Biochemist: The target is a HicB-like antitoxin domain-containing protein from bacteria, and the binder is a nanobody. Residues are numbered sequentially along each chain shown.
Target sequence: MKTFRYPIVIEKAKYNYAAYCPDFPGCVATAKTIEEVQQQLTEALISHLENLKASNQPIPATKSQLGYIDIQIEIPAS
Starting nanobody sequence: QVQLQESGGGLVQAGGSLRLSCAASGRTDDIFMMGWYRQAPGKERELVATIYLGGNIYYADSVRGRFTIARDNAKNTVYLQMNSLNPEDTAVYYCNAFTDRDEDSPGKNYWGQGTQVTVSS

Here is the predicted structure of the unmutated complex.
């Protein structure tokens, strides 16, 4: 068993959280909680990677990395 | 339920341009993602471009710099502007949408019937 790590994007949609993986943009999921949407996207990615294996296609390394920066700005009183 | 209708396909010479449209109807307020796939004869369907609710966009490497996806939320329509077309772009182009609807848990994919794009040399 080998572990592959991919960054994901989680957005708040109208009714649920929605998530996708930049390395596999057609793989998407929705769920009521962040934990659930991560699980649902994990299942979608597993299914996709198994299809790649069955087709003798390589499992790609991620092309994405997440980063965070802190921005300090003053917010004027209106 | 979401229904998708593609239009704008046709025959064009290499180097030319086409603009595809996909109008969504039905319950469209829960669409998270809209995009375009294509399938050439004897090949598997491949993702071309997609746009997400938050505005992030993906393009396949084979079309990056030549194709532009845009969404008009007021019309529930997504467009694919295809410039600098070459014969390798010949395919049936399918519109795709993914809903965020919790009642159909998990979310659900919808597909159009496809529109033919043919690029002659």
């Amino acid at each position: 068993m080998k572990t592959f790590r991919y960054p994901i994007v989680i957005e708040k949609a109208k009714y649920n959280y929605a998530a996708y993986c930049p390395d596999f943009p057609g793989c998407v999921a929705t769920a009521k909680t962040i934990e659930e949407v991560q699980q649902q996207l994990t299942e979608a990615l597993i299914s996709h990677l198994e299809n790649l294996k069955a087709s003798n296609q390589p499992i790609p390394a991620t092309k994405s990395q997440l980063g965070y920066i802190d921005i300090q700005i003053e917010i004027p009183a209106s | 339920q979401v229904q998708l209708q593609e239009s704008g396909g046709g025959l064009v010479q290499a180097g030319g341009s086409l603009r595809l449209s996909c109008a969504a109807s039905g319950r469209t307020d829960d669409i998270f993602m809209m995009g375009w796939y294509r399938q050439a004869p004897g090949k598997e369907r491949e993702l071309v471009a997609t746009i997400y609710l938050g505005g992030n966009i993906y393009y396949a490497d084979s079309v990056r710099g030549r194709f532009t996806i845009a969404r008009d939320n007021a019309k529930n329509t997504v467009y694919l502007q295809m410039n600098s077309l070459n014969p390798e772009d010949t395919a049936v182009y399918y519109c795709n949408a993914f809903t965020d609807r919790d009642e159909d848990s998990p979310g659900k994919n919808y597909w159009g019937q496809g529109t033919q794009v043919t690029v002659s040399s």
All structures and binding effects discussed here are computed, not measured, and may be wrong. The first variant is p.Asp30Tyr/p.Phe32Lys, with both substitutions in CDR1. How does it fare against the starting design?

Structural biologist: Predicted affinity falls sharply, so the starting design remains the working design. There, binder Asp30 packs against target Tyr15, while binder Phe32 covers target Glu11, Ala18 and Tyr20. The variant has no reliable modelled pose, so its new contacts can't be read. One likely reason is that Lys32 gives up the aromatic surface that Phe32 lays over Ala18 and Tyr20.

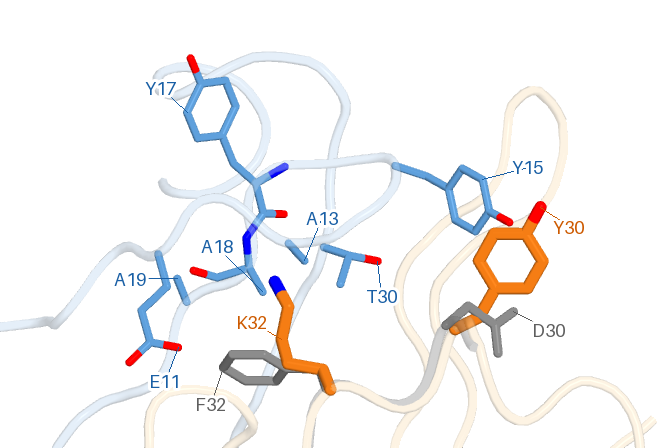
Close-up of p.Asp30Tyr/p.Phe32Lys laid onto the earlier design's pose, with old side chains gray, new ones orange, and target residues including Glu11, Tyr15 and Ala18 blue. Throughout, dashed lines are the polar contacts of just the one model drawn; the text goes by what most predictions agree on, which may be fewer bonds.

Biochemist: Next comes p.Asp100Arg/p.Arg101Ser, in CDR3. What do those two residues do, and what happens when they change?

Structural biologist: The variant is predicted to bind much worse, and neither substitution is kept. In the working design, the Asp100 side chain hydrogen-bonds to the backbone of target Lys14, Tyr15 and Asn16 and to the Asn16 side chain, and it also packs on Ala13 and Tyr15. Arg101 only grazes Asn16. The model of the variant is too uncertain to show what replaces these contacts. Arg100 reverses the charge beside target Lys14, which probably hurts.

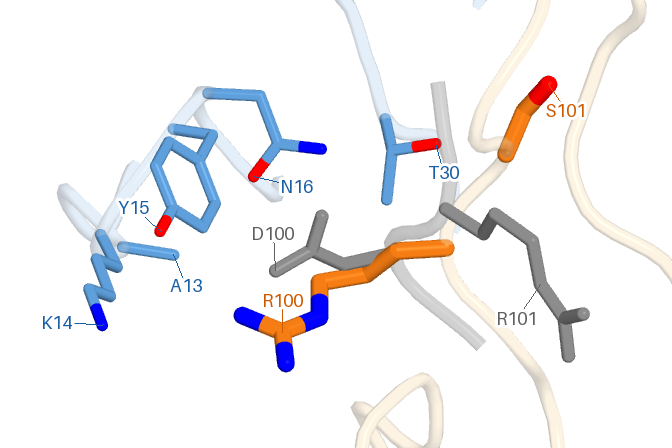
Close-up of p.Asp100Arg/p.Arg101Ser with target residues Ala13, Lys14, Tyr15, Asn16 and Thr30.

Biochemist: Now p.Tyr58Trp/p.Arg101His, one substitution in CDR2 and one in CDR3.

Structural biologist: Predicted affinity is essentially unchanged, so the working design stays as it is. Trp58 packs on target Pro25 just as Tyr58 does, plausibly because both are aromatic. His101 loses even the slight touch on Asn16. Elsewhere, binder Asp61 loses its salt bridge with target Lys63, and Asp100 gives up some contacts at Ala13 and Lys14 while gaining packing on Asn16.

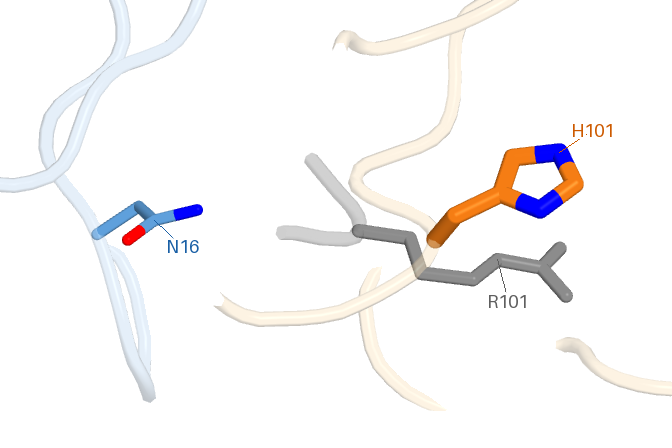
Close-up of p.Arg101His near target residue Asn16.

Biochemist: What about p.Asp29Tyr/p.Tyr52Phe, which alters CDR1 and CDR2?

Structural biologist: This variant is expected to reduce affinity, and it is set aside. Asp29 forms a salt bridge with target Lys14. Tyr52 packs on target Tyr20 and hydrogen-bonds through its side chain to the backbone of Pro25. No trustworthy pose is available for the variant. Both changes remove something polar: Asp29Tyr a negative charge facing a lysine, Tyr52Phe a hydroxyl. Either loss could contribute, and the pair can't be separated.

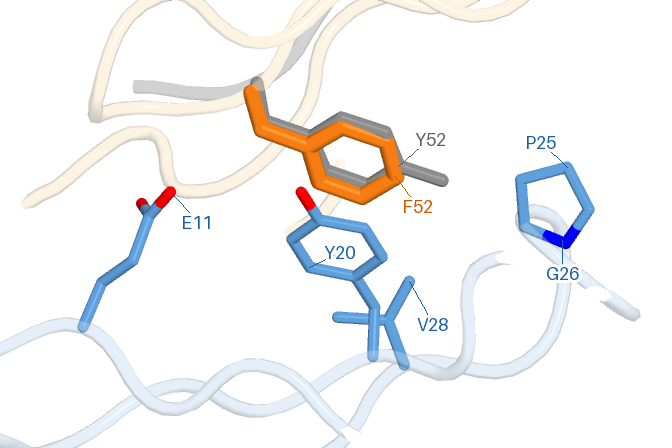
Close-up of p.Tyr52Phe with target residues Glu11, Tyr20, Pro25, Gly26 and Val28.

Biochemist: The next pair, p.Asp102Gly/p.Asn109Tyr, lies in CDR3. Asp102 just brushes target Asn16, and Asn109 has no steady target contact.

Structural biologist: There is no real change in predicted affinity, and the working design is retained. Tyr109 does find new partners, with its side chain hydrogen-bonding to the backbone of target Gly26 and Val28. Gly102 touches nothing steadily. At the same time, binder Asp29 loses its salt bridge with Lys14 and Asp30 loses its packing on Tyr15. Gains at one edge may be cancelled by losses at the other.

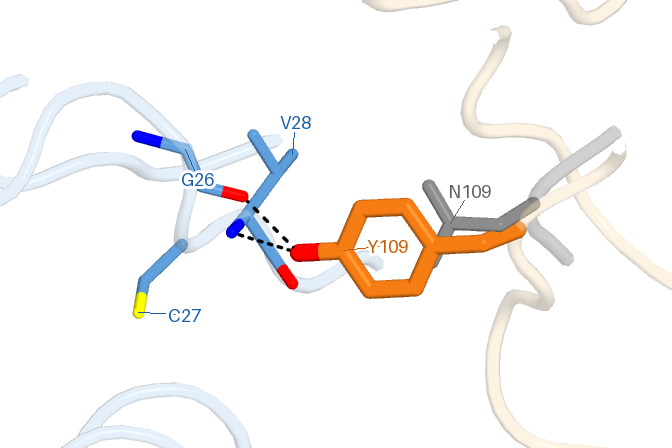
Close-up of p.Asn109Tyr with target residues Gly26, Cys27 and Val28.

Biochemist: Then p.Tyr52Phe/p.Asp100Tyr. Tyr52Phe appears again, this time with a different partner.

Structural biologist: A large predicted loss follows, so neither substitution is carried forward. The variant's pose can't be trusted in detail. What is at stake is clear from the working design: the hydrogen bonds from Asp100 to the stretch from Lys14 to Asn16, and Tyr52's contacts with Tyr20 and Pro25. Tyr100 lacks the negative charge that suits a site beside Lys14, which may explain part of the drop.

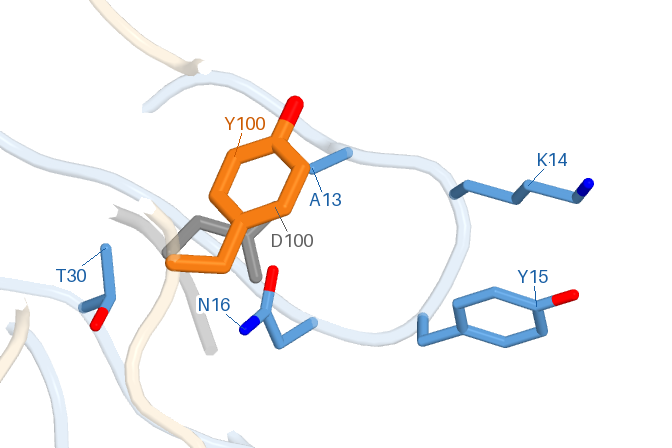
Close-up of p.Asp100Tyr with target residues Ala13, Lys14, Tyr15, Asn16 and Thr30.

Biochemist: Both substitutions in p.Tyr52His/p.Tyr58Arg fall in CDR2. What do they do?

Structural biologist: The pair is predicted to bind far worse, and the working design is still the starting one. Tyr52 packs on target Tyr20 and Tyr58 on target Pro25, but the variant's own contacts are not confidently modelled. Arg58 puts a flexible positive charge where an aromatic ring had rested on a proline, a plausible source of trouble. The share due to His52 is unknown.

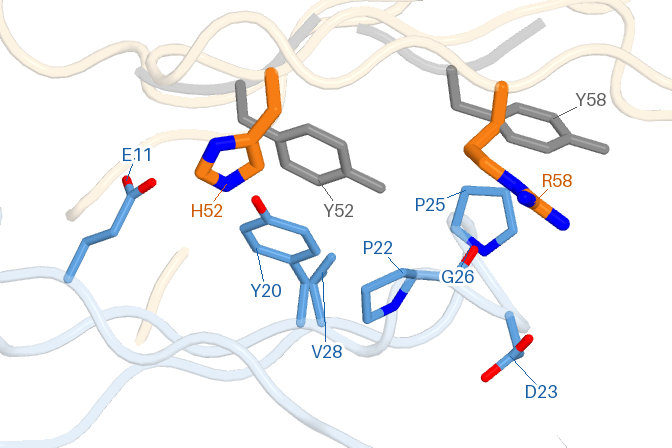
Close-up of p.Tyr52His/p.Tyr58Arg with target residues including Tyr20, Pro22, Pro25 and Val28.

Biochemist: Positions 58 and 101 return together in p.Tyr58His/p.Arg101Glu.

Structural biologist: Predicted affinity rises, and both substitutions enter the working design. His58 still packs on target Pro25. Glu101 makes only slight contact, now with Tyr15. Nearby, the salt bridge to target Lys14 passes from binder Asp29 to Asp30, although binder Arg27 also comes close to that lysine. Replacing a positive charge with a negative one near Lys14 may help, but the contacts don't show which substitution matters more.

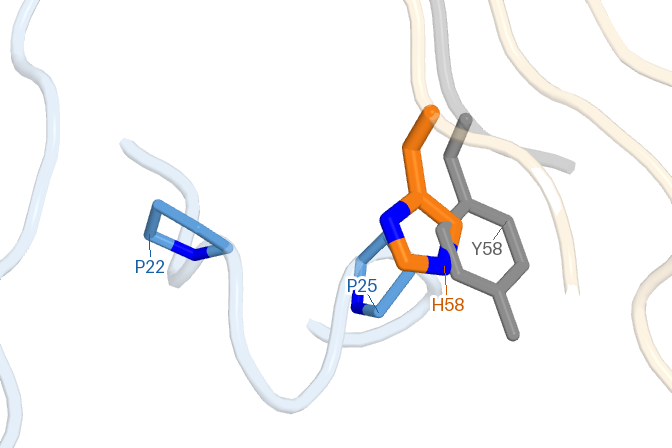
Close-up of p.Tyr58His with target residues Pro22 and Pro25.

Biochemist: On that new working design, the next variant is p.Asp30Gly/p.Glu103Pro. Asp30 now holds the salt bridge with Lys14, and Glu103 lightly touches target Tyr15, Asn16 and Lys32.

Structural biologist: The pair is predicted to bind better, and both substitutions are carried forward. Gly30 barely reaches Lys14, but Asp29 takes the salt bridge back, so the charge pairing survives. Pro103 packs firmly on target Tyr15, a reasonable match between a nonpolar side chain and an aromatic ring. The gain belongs to the pair, since neither change is tested alone.

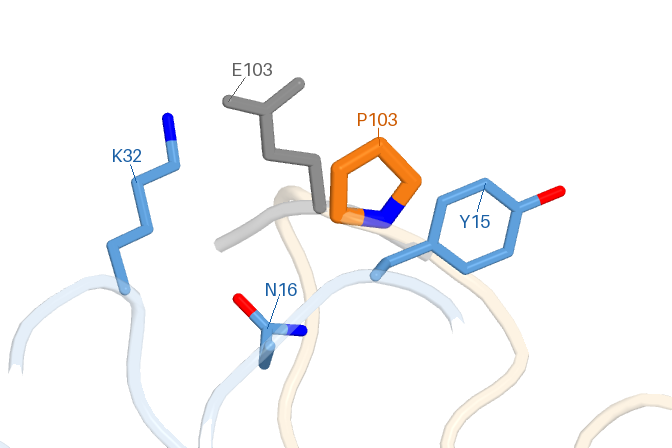
Close-up of p.Glu103Pro with target residues Tyr15, Asn16 and Lys32.

Biochemist: Next is p.Met34Tyr/p.Asn109Tyr. Neither original residue has a steady target contact, and Asn109Tyr has been seen before beside Asp102Gly.

Structural biologist: This is another predicted gain, and both substitutions join the working design. Tyr109 again hydrogen-bonds through its side chain to the backbone of target Gly26 and Val28, and binder Phe32 adds packing on Val28. Tyr34 makes no steady target contact, so any contribution from it would have to be indirect. The new bonds are a likely help, yet they brought no net gain in the earlier pairing, so the credit stays open.

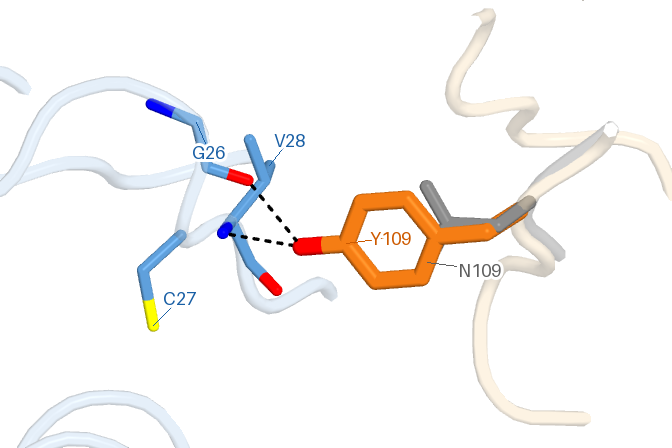
Close-up of p.Asn109Tyr with target residues Gly26, Cys27 and Val28.

Biochemist: How does p.Gly30Arg/p.Asp100Glu compare with this updated design?

Structural biologist: Predicted affinity drops heavily, and both are rejected. Arg30 gains packing on target Tyr15. Glu100 keeps its contacts with Asn16 but loses the packing on Ala13 and Tyr15 and the hydrogen bonds to the target backbone. Binder Asp61 also loses its salt bridge with Lys63. Glutamate has the same charge as aspartate but is longer, so size probably matters at position 100.

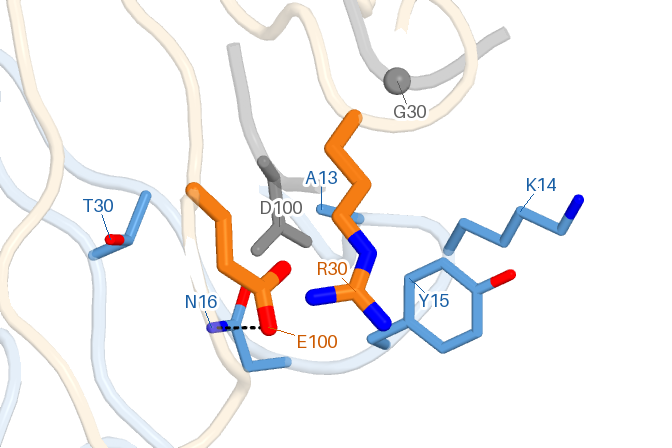
Close-up of p.Gly30Arg/p.Asp100Glu with target residues Ala13, Lys14, Tyr15, Asn16 and Thr30.

Biochemist: And p.Tyr52Val/p.Leu53Met, two neighbors in CDR2?

Structural biologist: The variant is predicted to bind worse, so the working design keeps Tyr52 and Leu53. Oddly, the listed contacts hardly move: Val52 still packs on target Tyr20, and Met53 makes the same faint contacts with Glu11, Lys12 and Ala13 as Leu53. Binder Met33 even gains packing on Val28. The contacts therefore don't explain the loss.

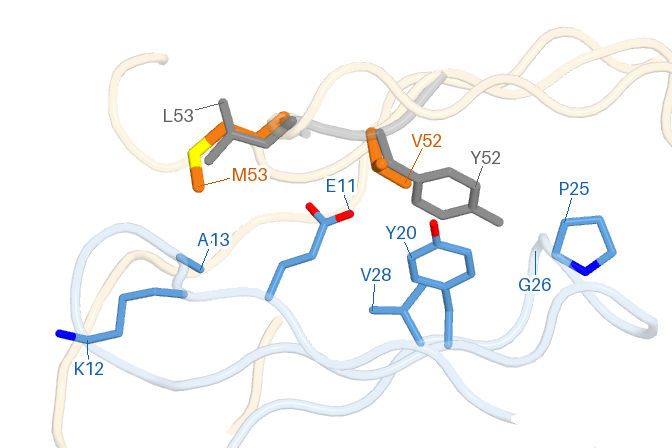
Close-up of p.Tyr52Val/p.Leu53Met with target residues including Glu11, Ala13, Tyr20 and Pro25.

Biochemist: Two recently introduced residues change in p.Pro103Arg/p.Tyr109His.

Structural biologist: It is expected to reduce affinity, and Pro103 and Tyr109 stay. Arg103 gains hydrogen bonds to target Tyr15 and Asn16, but it also sits against target Lys32, where like charges should repel. His109 only grazes Gly26 and Val28, without Tyr109's hydrogen bonds. Asp100 loses contacts with Ala13 and Lys14 as well, so several changes could share the blame.

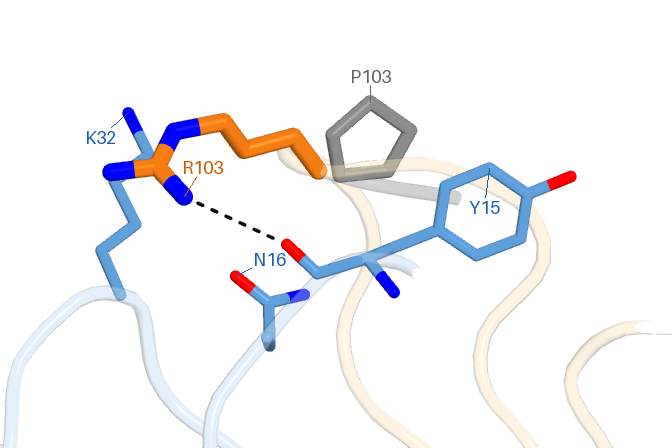
Close-up of p.Pro103Arg with target residues Tyr15, Asn16 and Lys32.

Biochemist: Position 103 comes up again in p.Met33Asp/p.Tyr103, written in full as p.Met33Asp/p.Pro103Tyr. Met33, in CDR1, lies lightly against target Gly26 and Val28.

Structural biologist: The predicted loss is large, and the working design is unchanged. Asp33 keeps only a faint touch on Val28, and a charge beside that nonpolar side chain is probably unwelcome. Tyr103 leaves target Tyr15 and packs on Lys32 instead. The two effects can't be told apart.

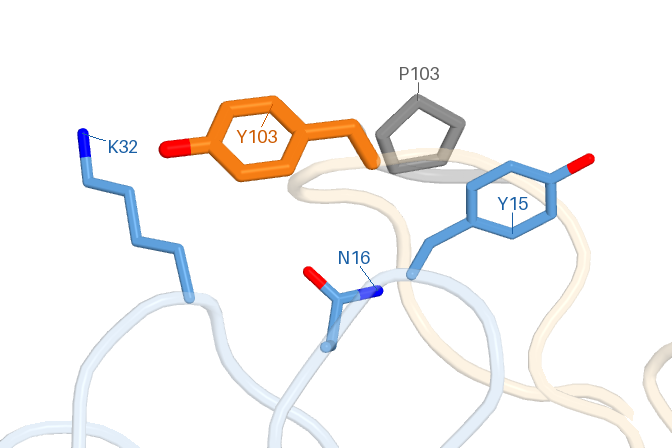
Close-up of p.Pro103Tyr with target residues Tyr15, Asn16 and Lys32.

Biochemist: What becomes of the CDR3 variant p.Phe98Thr/p.Tyr109Arg?

Structural biologist: It is predicted to bind much worse and goes no further. Phe98 packs on target Val28 and Thr30, whereas Thr98 barely meets Val28. Arg109 keeps the hydrogen bond to the Gly26 backbone but not the one to Val28. Binder Phe32 also shifts away from Glu11 and Tyr20. Losing a large nonpolar surface at position 98 is a likely contributor.

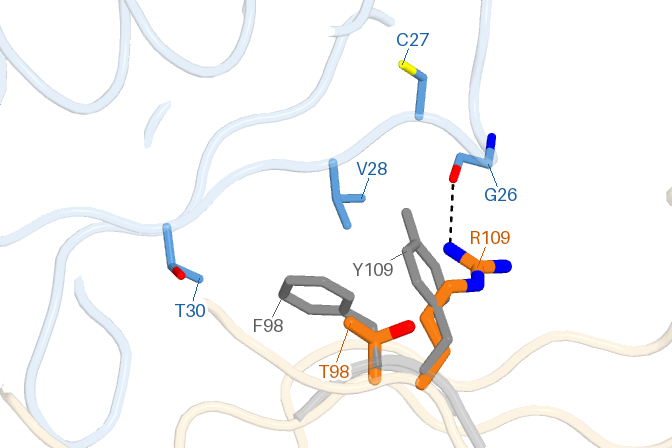
Close-up of p.Phe98Thr/p.Tyr109Arg with target residues Gly26, Cys27, Val28 and Thr30.

Biochemist: The pair p.Glu101Ile/p.Tyr109Phe removes a charge at one position and a hydroxyl at the other.

Structural biologist: A predicted loss again, so both originals are kept. Ile101 touches target Tyr15 as lightly as Glu101 does. Phe109 packs on Val28 but can't make the side-chain hydrogen bonds of Tyr109 to Gly26 and Val28. That missing polarity may well matter, though the lost charge at 101 could too.

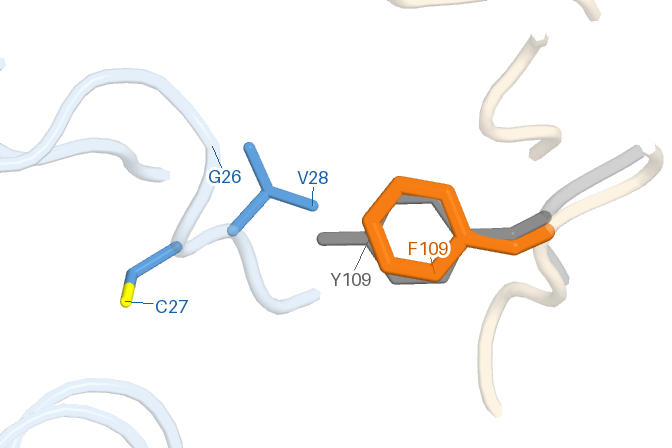
Close-up of p.Tyr109Phe with target residues Gly26, Cys27 and Val28.

Biochemist: Consider p.Asp102Gly/p.Ser105Val, also in CDR3.

Structural biologist: Predicted affinity stays about level, and the working design is left alone. The hydrogen bond to target Asn16 comes from the backbone of residue 102, so Gly102 can keep it. Ser105 only skims Asn16 and Thr30, and Val105 still brushes Asn16. With so little contact altered, a flat result is unsurprising.

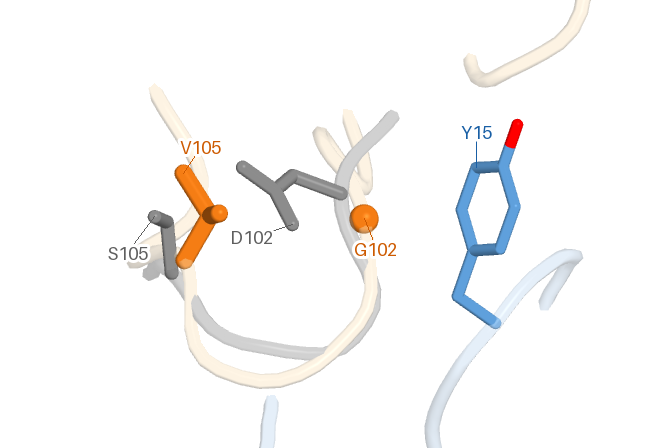
Close-up of p.Asp102Gly/p.Ser105Val with target residue Tyr15.

Biochemist: Both acidic residues are removed in p.Asp29Ala/p.Glu101Gly.

Structural biologist: Predicted affinity falls steeply, and neither is adopted. Ala29 loses both the packing and the salt bridge with target Lys14, and Gly101 no longer touches Tyr15. Asp61's salt bridge with Lys63 and some of Asp100's contacts disappear too. Losing negative charge near Lys14 is the simplest explanation, shared between the two positions.

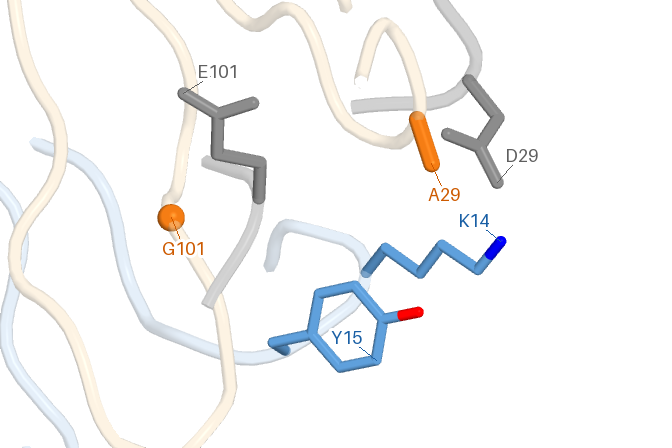
Close-up of p.Asp29Ala/p.Glu101Gly with target residues Lys14 and Tyr15.

Biochemist: And p.Gly30Phe/p.Pro103Gly?

Structural biologist: It is predicted to bind far worse, so Gly30 and Pro103 remain. Phe30 packs on target Tyr15, while Gly103 gives up that same contact and only skims Asn16 and Lys32. Asp29 no longer packs on Lys14, Asp61 loses Lys63, and Asp100 loses Ala13. The bulk of Phe30 may disturb its surroundings, but the pair hides its separate effect.

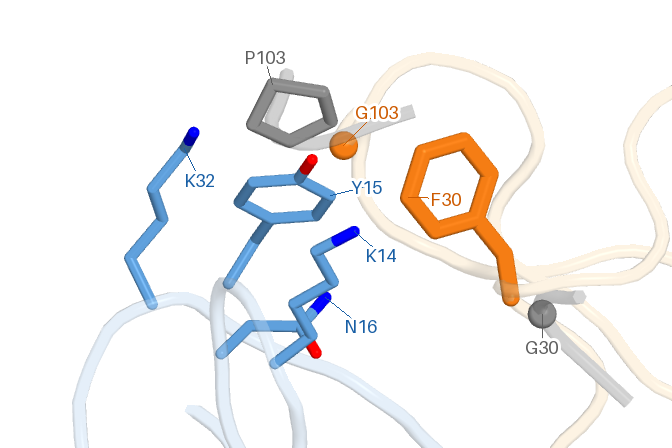
Close-up of p.Gly30Phe/p.Pro103Gly with target residues Lys14, Tyr15, Asn16 and Lys32.

Biochemist: That was the last variant. Which design comes out best?

Structural biologist: The working design left by p.Met34Tyr/p.Asn109Tyr. It carries p.Asp30Gly/p.Met34Tyr/p.Tyr58His/p.Arg101Glu/p.Glu103Pro/p.Asn109Tyr, and its predicted affinity is far above that of the start, with moderate confidence in the modelled interface.
Final nanobody sequence: QVQLQESGGGLVQAGGSLRLSCAASGRTDGIFMYGWYRQAPGKERELVATIYLGGNIHYADSVRGRFTIARDNAKNTVYLQMNSLNPEDTAVYYCNAFTDEDPDSPGKYYWGQGTQVTVSS

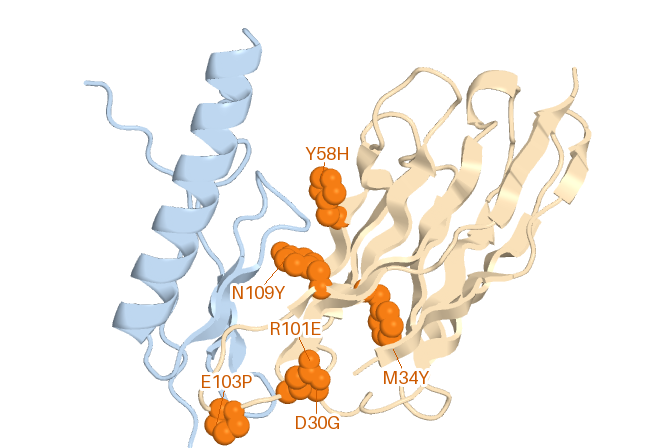
The whole final complex, with the target pale blue, the binder pale orange, and side chains that differ from the start shown as orange spheres.

Biochemist: What, then, does this target want from a binder?

Structural biologist: The predictions favor acids facing the target's lysine-rich edge. Asp100 looks most demanding: arginine, tyrosine and even glutamate all appear in variants with large predicted losses. Asp29 suits Lys14, and Glu101 seems helpful nearby despite its slight contact. Positive charge is best avoided here, as arginine at 30, 100 or 103 features only in losing variants.

The nonpolar part of the site favors aromatic side chains: Phe32 over Ala18 and Tyr20, Phe98 over Val28 and Thr30, and Tyr52 on Tyr20. Phenylalanine, histidine and valine at 52 all come with losses. Position 58 accepts tyrosine, tryptophan or histidine against Pro25, but arginine accompanies a large loss. Met33 is better left nonpolar.

Pro103 suits Tyr15, and arginine, tyrosine and glycine there all coincide with losses. Tyr109 offers both a ring and a hydroxyl to the Gly26 to Val28 stretch, and histidine, arginine and phenylalanine do worse in their pairs. Gly30 is best kept small. Positions 102 and 105 look tolerant, so they offer room for change but little promise of gain. Nearly all of this rests on paired substitutions, so single changes at 29, 101, 103 and 109 would be the most informative next comparisons.